Engineer: The target is a DUF1934 domain-containing protein from Paenibacillus.
Target sequence: MKEASEGLTGRCRVRITLQGSTGSGSVDRTMEGELFPKGGSVYLRYQEPPESEMGDTTTTVKAAQSELRIIRHGQTPFEQTFAPGLRHYGYLQTPQGRMELETFTESLEVLSAGAEAEPGLPLLTVRWTYRLAVMGEPAGDFRLVLKAERLIE
Starting binder sequence: MEDSFSQLVYVLFKLFLKGKMTEEDVVPFFINFLQYVSPSEYEKKIDELDEVFKEFIEENAGEEDKERIEELVEVLKEAMKKFFKYLLEEEEEE

Co-folded model of the target and the binder:
Amino acid sequence: MKEASEGLTGRCRVRITLQGSTGSGSVDRTMEGELFPKGGSVYLRYQEPPESEMGDTTTTVKAAQSELRIIRHGQTPFEQTFAPGLRHYGYLQTPQGRMELETFTESLEVLSAGAEAEPGLPLLTVRWTYRLAVMGEPAGDFRLVLKAERLIE
Amino acid sequence: MEDSFSQLVYVLFKLFLKGKMTEEDVVPFFINFLQYVSPSEYEKKIDELDEVFKEFIEENAGEEDKERIEELVEVLKEAMKKFFKYLLEEEEEE
């Protein structure tokens, strides 16, 4: 089942695209980072820009067939987990304490092209939708697409 | 509507007034959400922020709280300007 890493022999450099809106083809954010397979999952790791208000922060994304985890390490630690049809409690750490993030995942699709790495296709595509509550207050619905493409040398 | 940006901002204002988030808490959380907004929607989102502010004040107006929310709005606008300026500069590197 998890053959995502057959075309990968370790870490590779990737362009990461994160889009928070539907289908106009616009790119909301682009980063460079590393993609590596581990334990049947695909991991992405990238630095947040030092000019952002997030400070020195490293983001790790773990994508498995039915689970997505996003973890930020640094000045404001942050964790979220998504799995179809499930509720999870994550957090954003702030000076006042942990801000509780409750998510209910409506859908999650994880597509990896490790065994079918065609030129021009992403090595990883993650699409998910979820409902968010912050400290118990409903904060809306989110629809996200994350892609990772091998950087061509 | 299904405008999650406005709904999130409204909730941030609410949590701020309840004392559950300080300005220093709101900014990193807001920036985390900005990563889901297209740079081409910047002007629209500034307008939406102003609309949410007006709506929130009308529904939750204490005069003492208005000034605090106004300060927060200015901080959020500055964060948006800084974030989208950064993104636009990356697009122009080539």

Analyst: Every structure and every verdict on binding here is computed, a prediction read from a modelled interface and not a measurement.

Engineer: Round one takes that starting design as the template, the running best, and applies M80I/Y86I in helix 4. True or false: this makes a weaker binder of the target?

Analyst: False; predicted binding barely shifts, so the template stays. M80 has no steady target contact, and neither does I80. Y86 rests against target P49 and E51, while I86 sits against E51 and S52. Losing the aromatic ring seems to cost little here, perhaps because the new side chain still covers part of the same loop.

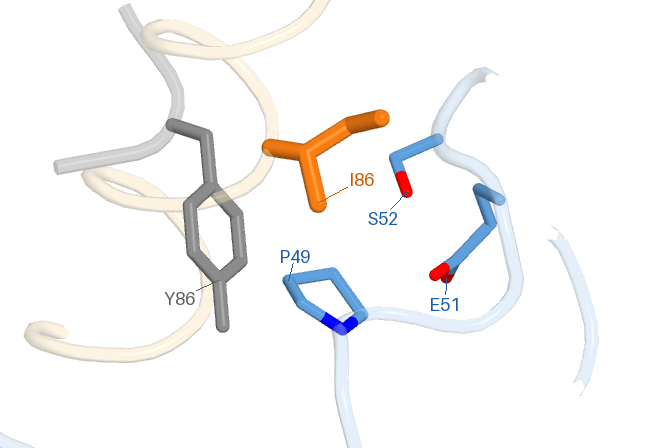
Y86I close up, old side chain gray, new one orange, and target residues P49, E51 and S52 blue. The close-ups each come from a single predicted structure, whose polar contacts are dashed; a bond that most other predictions lack is treated as absent in the text.

Engineer: Round two is S4N/D25A, one mutation in helix 1 and one at the start of helix 2. Would it be a gain or a loss for binding?

Analyst: A loss, and a large one by prediction; neither mutation is kept. In the template, S4's side chain hydrogen-bonds to the backbone of target D141 and touches F142, while D25 hydrogen-bonds to T94 and lies against Q96. The variant has no reliable modelled placement, so its own contacts can't be read. A25 has no polar group to replace D25's hydrogen bond, a likely part of the problem, but the two changes aren't separated.

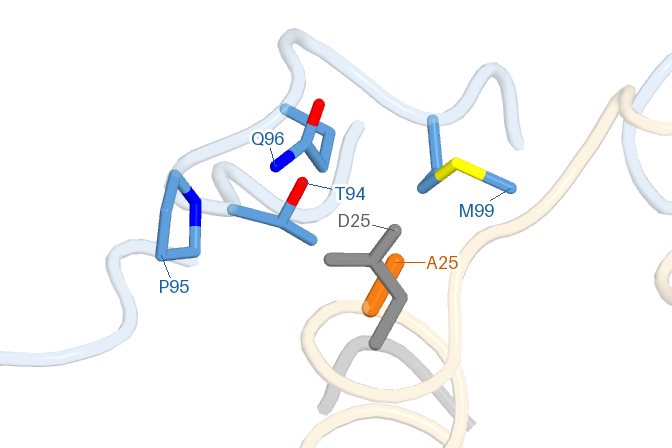
D25A close up, with target residues T94, P95, Q96 and M99.

Engineer: Round three is V27R/N32E, both in helix 2. Which direction does the predicted affinity move?

Analyst: Upward, by a large margin, and both mutations go into the template. V27 has no steady contact, whereas R27 forms a salt bridge with target E53. N32 hydrogen-bonds to R72 and touches F78; E32 forms a salt bridge with R72 and reaches both F78 and L92. The likely reason is charge: each new side chain faces a target residue of opposite sign. How much each contributes is unknown.

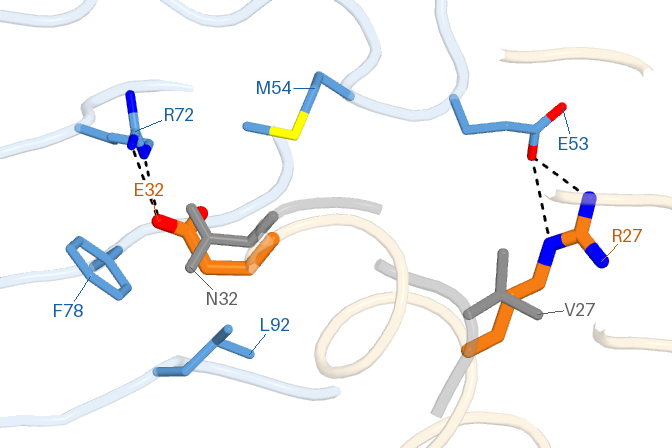
N32E and V27R close up, with target residues E53, M54, R72, F78 and L92.

Engineer: Round four is F33T/Q35E, also in helix 2. Is the variant an improvement over the template?

Analyst: No, it's predicted to be a big step backward, so F33 and Q35 remain. F33 lies against target L132 and F142, and Q35 hydrogen-bonds to R29 while touching M54. The variant's pose is too uncertain to show what replaces those contacts. T33 is smaller and more polar than F33, which probably suits L132 and F142 poorly. Q35E might have been expected to suit R29, so charge alone doesn't explain the result.

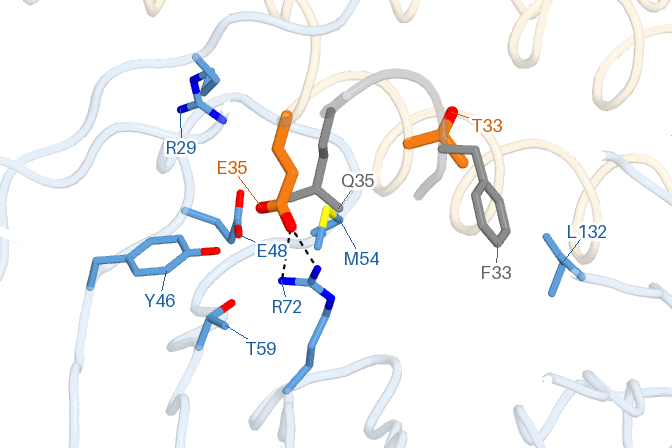
Q35E and F33T close up, with target residues including R29, M54, R72 and L132.

Engineer: Round five is K14H/L15M, neighbours in helix 1. Harmful or helpful to the complex?

Analyst: Harmful, strongly so in the prediction, and the template is unchanged. K14 has a salt bridge with target E137; H14 has no steady contact. L15 touches V134, M135 and E137, and M15 loses V134. K18's salt bridge with E137 disappears too, though S4 gains contacts with T22 and G140. Histidine is mostly uncharged at neutral pH, so weaker pairing with E137 is a reasonable inference.

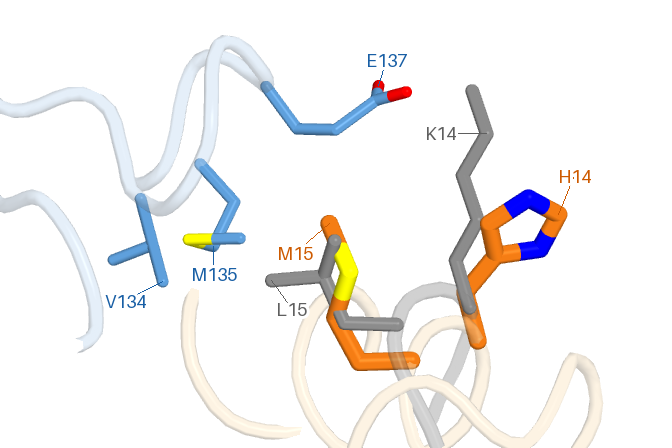
L15M and K14H close up, with target residues V134, M135 and E137.

Engineer: Round six is Q7K/F29W, in helices 1 and 2. True or false: the binder becomes weaker?

Analyst: True, much weaker by prediction, and neither mutation is carried forward. Q7 lies over target A139 and G140; K7 keeps only G140. F29 sits among L92, M99, L101 and V134, and W29 touches all of those plus E100. More contact therefore doesn't bring a better result. Tryptophan's extra bulk may be hard to accommodate, but Q7K could share the blame.

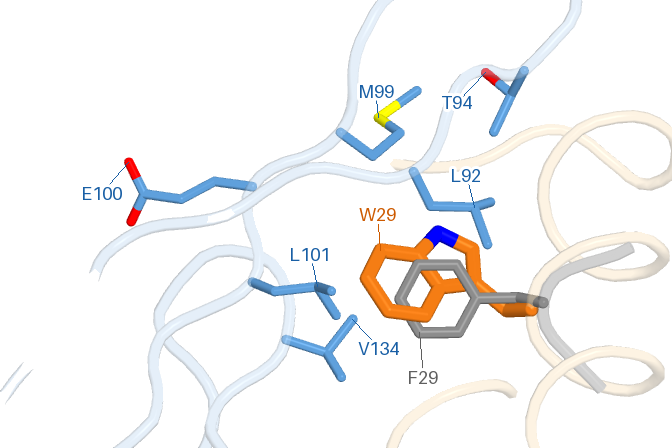
F29W close up, with target residues L92, T94, M99, E100, L101 and V134.

Engineer: Round seven is L8Y/F29L, again one mutation in each of helices 1 and 2. Gain or loss?

Analyst: A gain, a plain one in the prediction, and both mutations join the template. L8 only grazes target L132, V134 and A139; Y8 settles against L132. L29 keeps L92 and M99 but gives up L101 and V134. Contacts from S4 to F142, E32 to L92 and F33 to L132 also drop out. On balance the contact list shrinks, so it doesn't explain the improvement, and the pair can't be split.

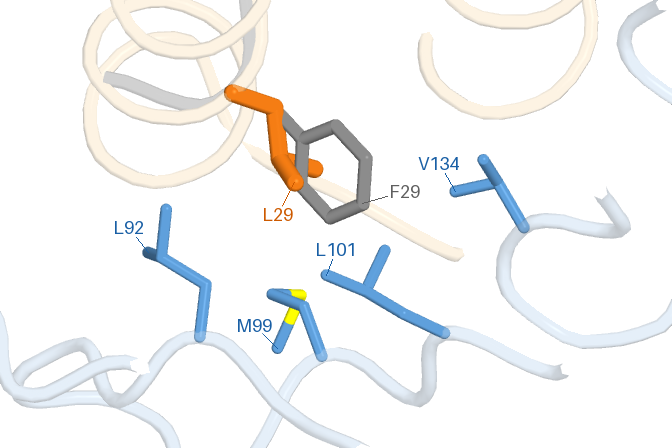
F29L close up, with target residues L92, M99, L101 and V134.

Engineer: Round eight is Q7N/L88V, in helices 1 and 4. Which way does the affinity move?

Analyst: Nowhere; it is predicted to stay put, and the template keeps Q7 and L88. Q7 lies against target A139 and G140, while N7 makes only slight contact with A139. Position 88 has no steady target contact with either residue. N7 is shorter than Q7 but still polar and uncharged, which may be why the loss of contact matters little.

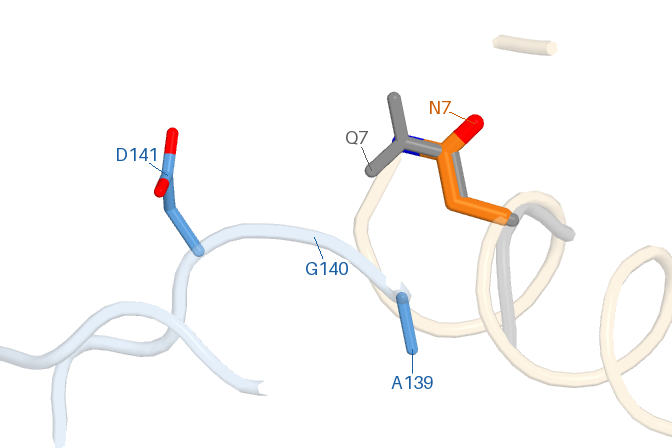
Q7N close up, with target residues A139, G140 and D141.

Engineer: Round nine is V11D/L29M, in helices 1 and 2. Is it an improvement over the template?

Analyst: No, the model puts it far behind, and both mutations are dropped. V11 lies against target E137 and A139; L29 touches L92 and M99. The variant's placement isn't trustworthy enough to read new contacts. D11 would put a negative charge where V11 meets the negative E137, a plausible source of trouble. L29M is a milder change, but its own effect isn't isolated.

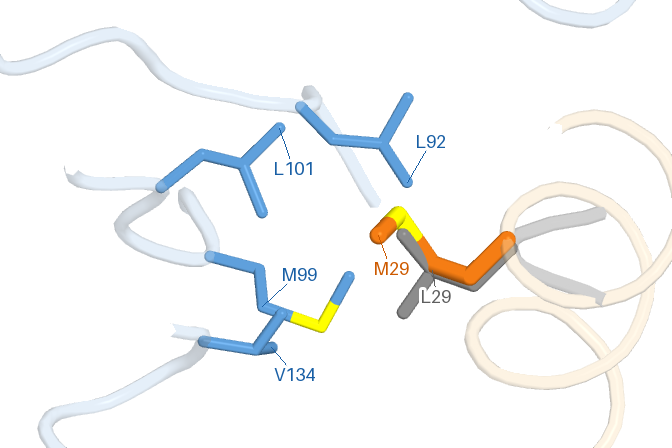
L29M close up, with target residues L92, M99, L101 and V134.

Engineer: Round ten is D25N/E32D, both in helix 2. Harmful or helpful?

Analyst: Harmful, with a large predicted drop, so D25 and E32 stay. Yet many contacts survive. N25 still hydrogen-bonds to target T94 and touches M99, though it no longer lies against Q96. D32 keeps the salt bridge with R72 and the contact with F78. The binder's E24 even gains a hydrogen bond to Q96. These contacts don't account for so large a fall.

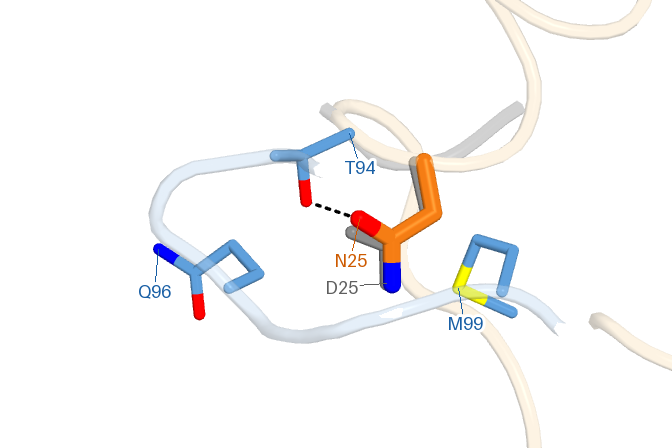
D25N close up, with target residues T94, Q96 and M99.

Engineer: Round eleven is I31E/Y86L, in helices 2 and 4. True or false: it makes a weaker binder?

Analyst: True, far weaker in the prediction, and the template stands. I31 lies against target E53, but E31 has no steady contact. Y86 touches P49 and E51, and L86 touches neither. Q35 also loses M54. Placing E31 near E53 brings like charges together, a probable contributor, although Y86L may matter as well.

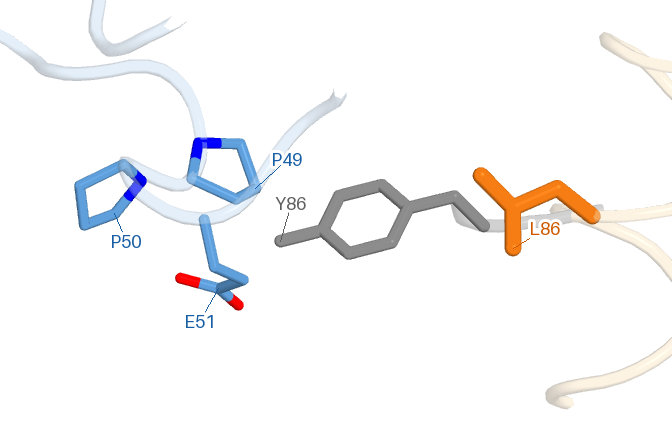
Y86L close up, with target residues P49, P50 and E51.

Engineer: Round twelve is M1Y/D3E, in the loop before helix 1. Would this be a gain or a loss?

Analyst: A loss, predicted to be large, so M1 and D3 are retained. In the template both make only glancing contact, M1 with target G23 and D3 with T22. Y1 gains contact with S21 and R143, while E3 has no steady contact. Nothing in that list explains the fall; it shows only that an added contact at the chain's start needn't help.

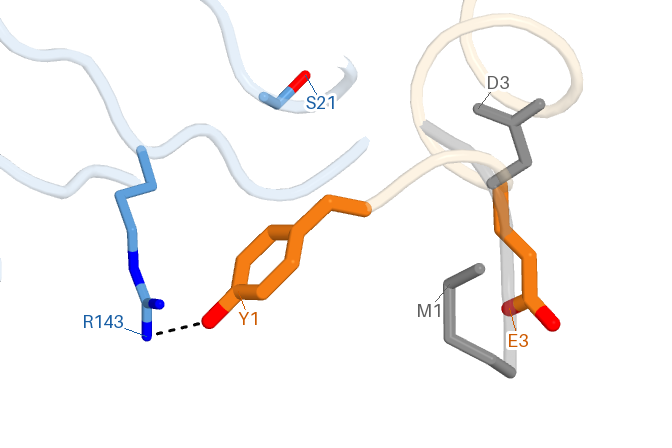
M1Y and D3E close up, the old binder laid onto the new pose, with target residues S21 and R143.

Engineer: Round thirteen is Y8F/Y86R, in helices 1 and 4. Which direction does the affinity move?

Analyst: Neither way; the prediction is about level, and the template keeps both tyrosines. F8 stays against target L132 just as Y8 does, which suggests the ring matters more there than the hydroxyl. R86 gains a salt bridge with E51 but loses P49. Elsewhere, Q7 gains a hydrogen bond to the backbone of P138 and L29 touches L101 and V134, while Q35 loses its hydrogen bond to R29.

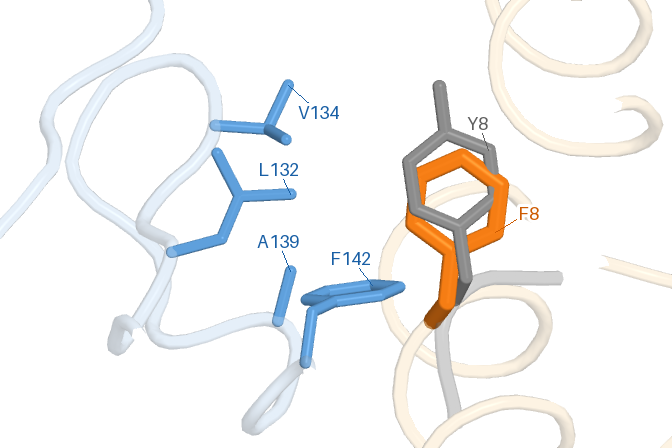
Y8F close up, with target residues L132, V134, A139 and F142.

Engineer: Round fourteen is F33W/Y86I, in helices 2 and 4. Is this variant an improvement?

Analyst: No, it's predicted to be a major step backward, and neither mutation is adopted. W33 keeps F33's contact with target F142 and adds T22. I86 again swaps P49 for S52 beside E51. S4 gains F142 and L29 gains L101, so the visible contacts don't explain the drop. Since Y86I came through round one without much change, W33's extra bulk is the likelier suspect, though that is only an inference.

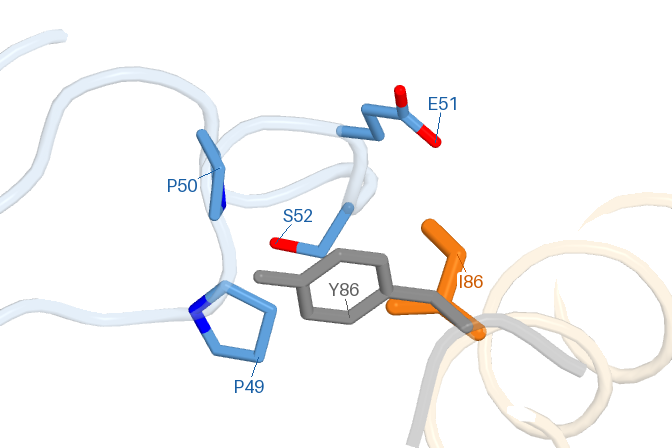
Y86I close up, with target residues P49, P50, E51 and S52.

Engineer: Round fifteen is E32P/Y86F, in helices 2 and 4. Harmful or helpful?

Analyst: Harmful, by a wide predicted margin, so E32 and Y86 remain. E32 has the salt bridge with target R72 and touches F78; P32 touches M54 instead. F86 keeps E51 but loses P49, and the binder's P28 gains T94. Proline has no charge to pair with R72, which probably explains part of the drop. Y86F isn't tested alone.

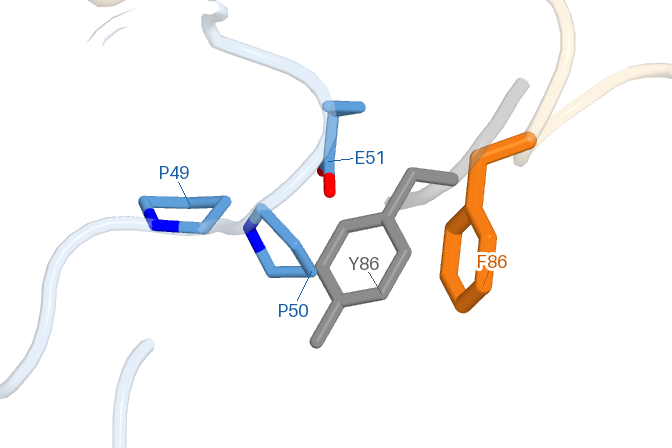
Y86F close up, with target residues P49, P50 and E51.

Engineer: Round sixteen is K14E/L29N, in helices 1 and 2. True or false: binding gets weaker?

Analyst: True, much weaker in the prediction, and the template holds. K14 pairs with target E137, and L29 lies against L92 and M99. The variant has no dependable pose from which to read replacements. E14 would turn an attraction to E137 into a repulsion, a likely cause, but polar N29 among hydrophobic neighbours can't be ruled out as another.

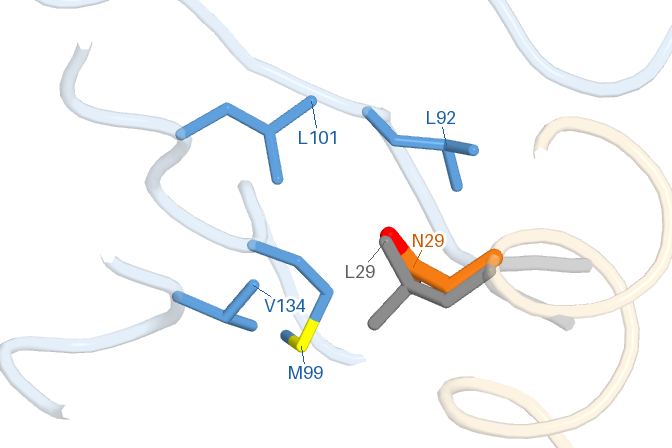
L29N close up, the variant laid onto the earlier design's pose, with target residues L92, M99, L101 and V134.

Engineer: Round seventeen is F33L/Y36L, both in helix 2. Gain or loss?

Analyst: A gain, clear in the prediction, and both leucines enter the template. L33 only skims target F142, which F33 covers more fully. Y36 touches L18 and L144; L36 trades L18 for F142 and keeps L144. S4 gains G140 and F142, and Q7 gains a hydrogen bond to the backbone of P138. Smaller hydrophobic side chains may suit this surface better, but the share due to each leucine is unknown.

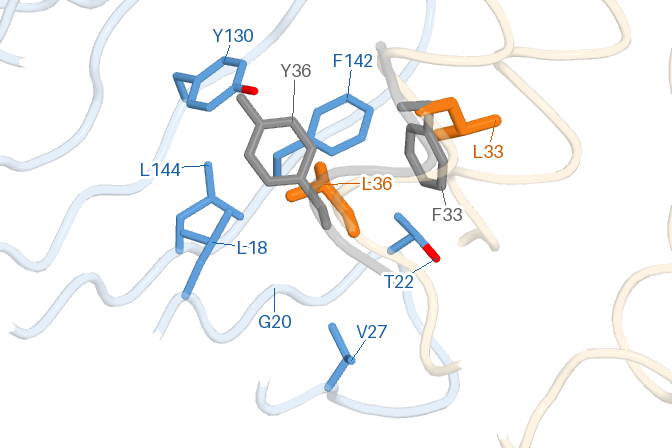
Y36L and F33L close up, with target residues including L18, T22, F142 and L144.

Engineer: Round eighteen is P39A/L76M, in the loop after helix 2 and in helix 4. Which way does the affinity go?

Analyst: It stays where it is, by prediction, and the template is unchanged. Neither position has a steady target contact before or after, which fits the flat result.

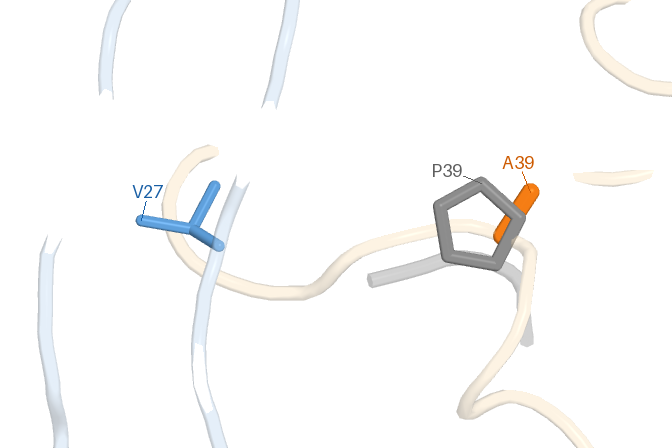
P39A close up, with target residue V27.

Engineer: So which design is the overall best?

Analyst: The round seventeen design, predicted to bind far more strongly than the start. It carries L8Y, V27R, F29L, N32E, F33L and Y36L.
Final binder sequence: MEDSFSQYVYVLFKLFLKGKMTEEDVRPLFIELLQLVSPSEYEKKIDELDEVFKEFIEENAGEEDKERIEELVEVLKEAMKKFFKYLLEEEEEE

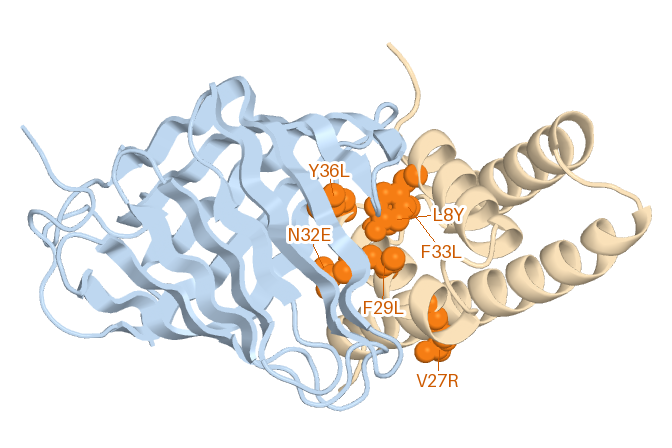
The whole final complex, target pale blue and binder pale orange, with side chains that differ from the start as orange spheres.

Engineer: What does this target want from a binder?

Analyst: The predictions favor matching its charges. Near target E137, keep a lysine at 14 and avoid acids at 14 and 11. Arginine at 27 suits E53, and glutamate at 32 suits R72; an acid at 31, close to E53, looks unwise. All of these were tested in pairs, so the individual effects remain uncertain.

For the hydrophobic patches, leucine is the favored choice at 29, facing L92 and M99, and at 33 and 36, near F142 and L144. Tryptophan at 29 or 33 and polar replacements there all appear in losing pairs. At 8, an aromatic ring against L132 serves well, with or without the hydroxyl.

Keep the polar contacts at the edges: S4 with D141, D25 with T94 and Q35 with R29. Variants changing them fare badly, though never in isolation. Position 86 is more forgiving, since isoleucine and arginine each appear in a level pair. Above all, don't judge by contact count: several losing variants gain contacts, and one winning pair loses them.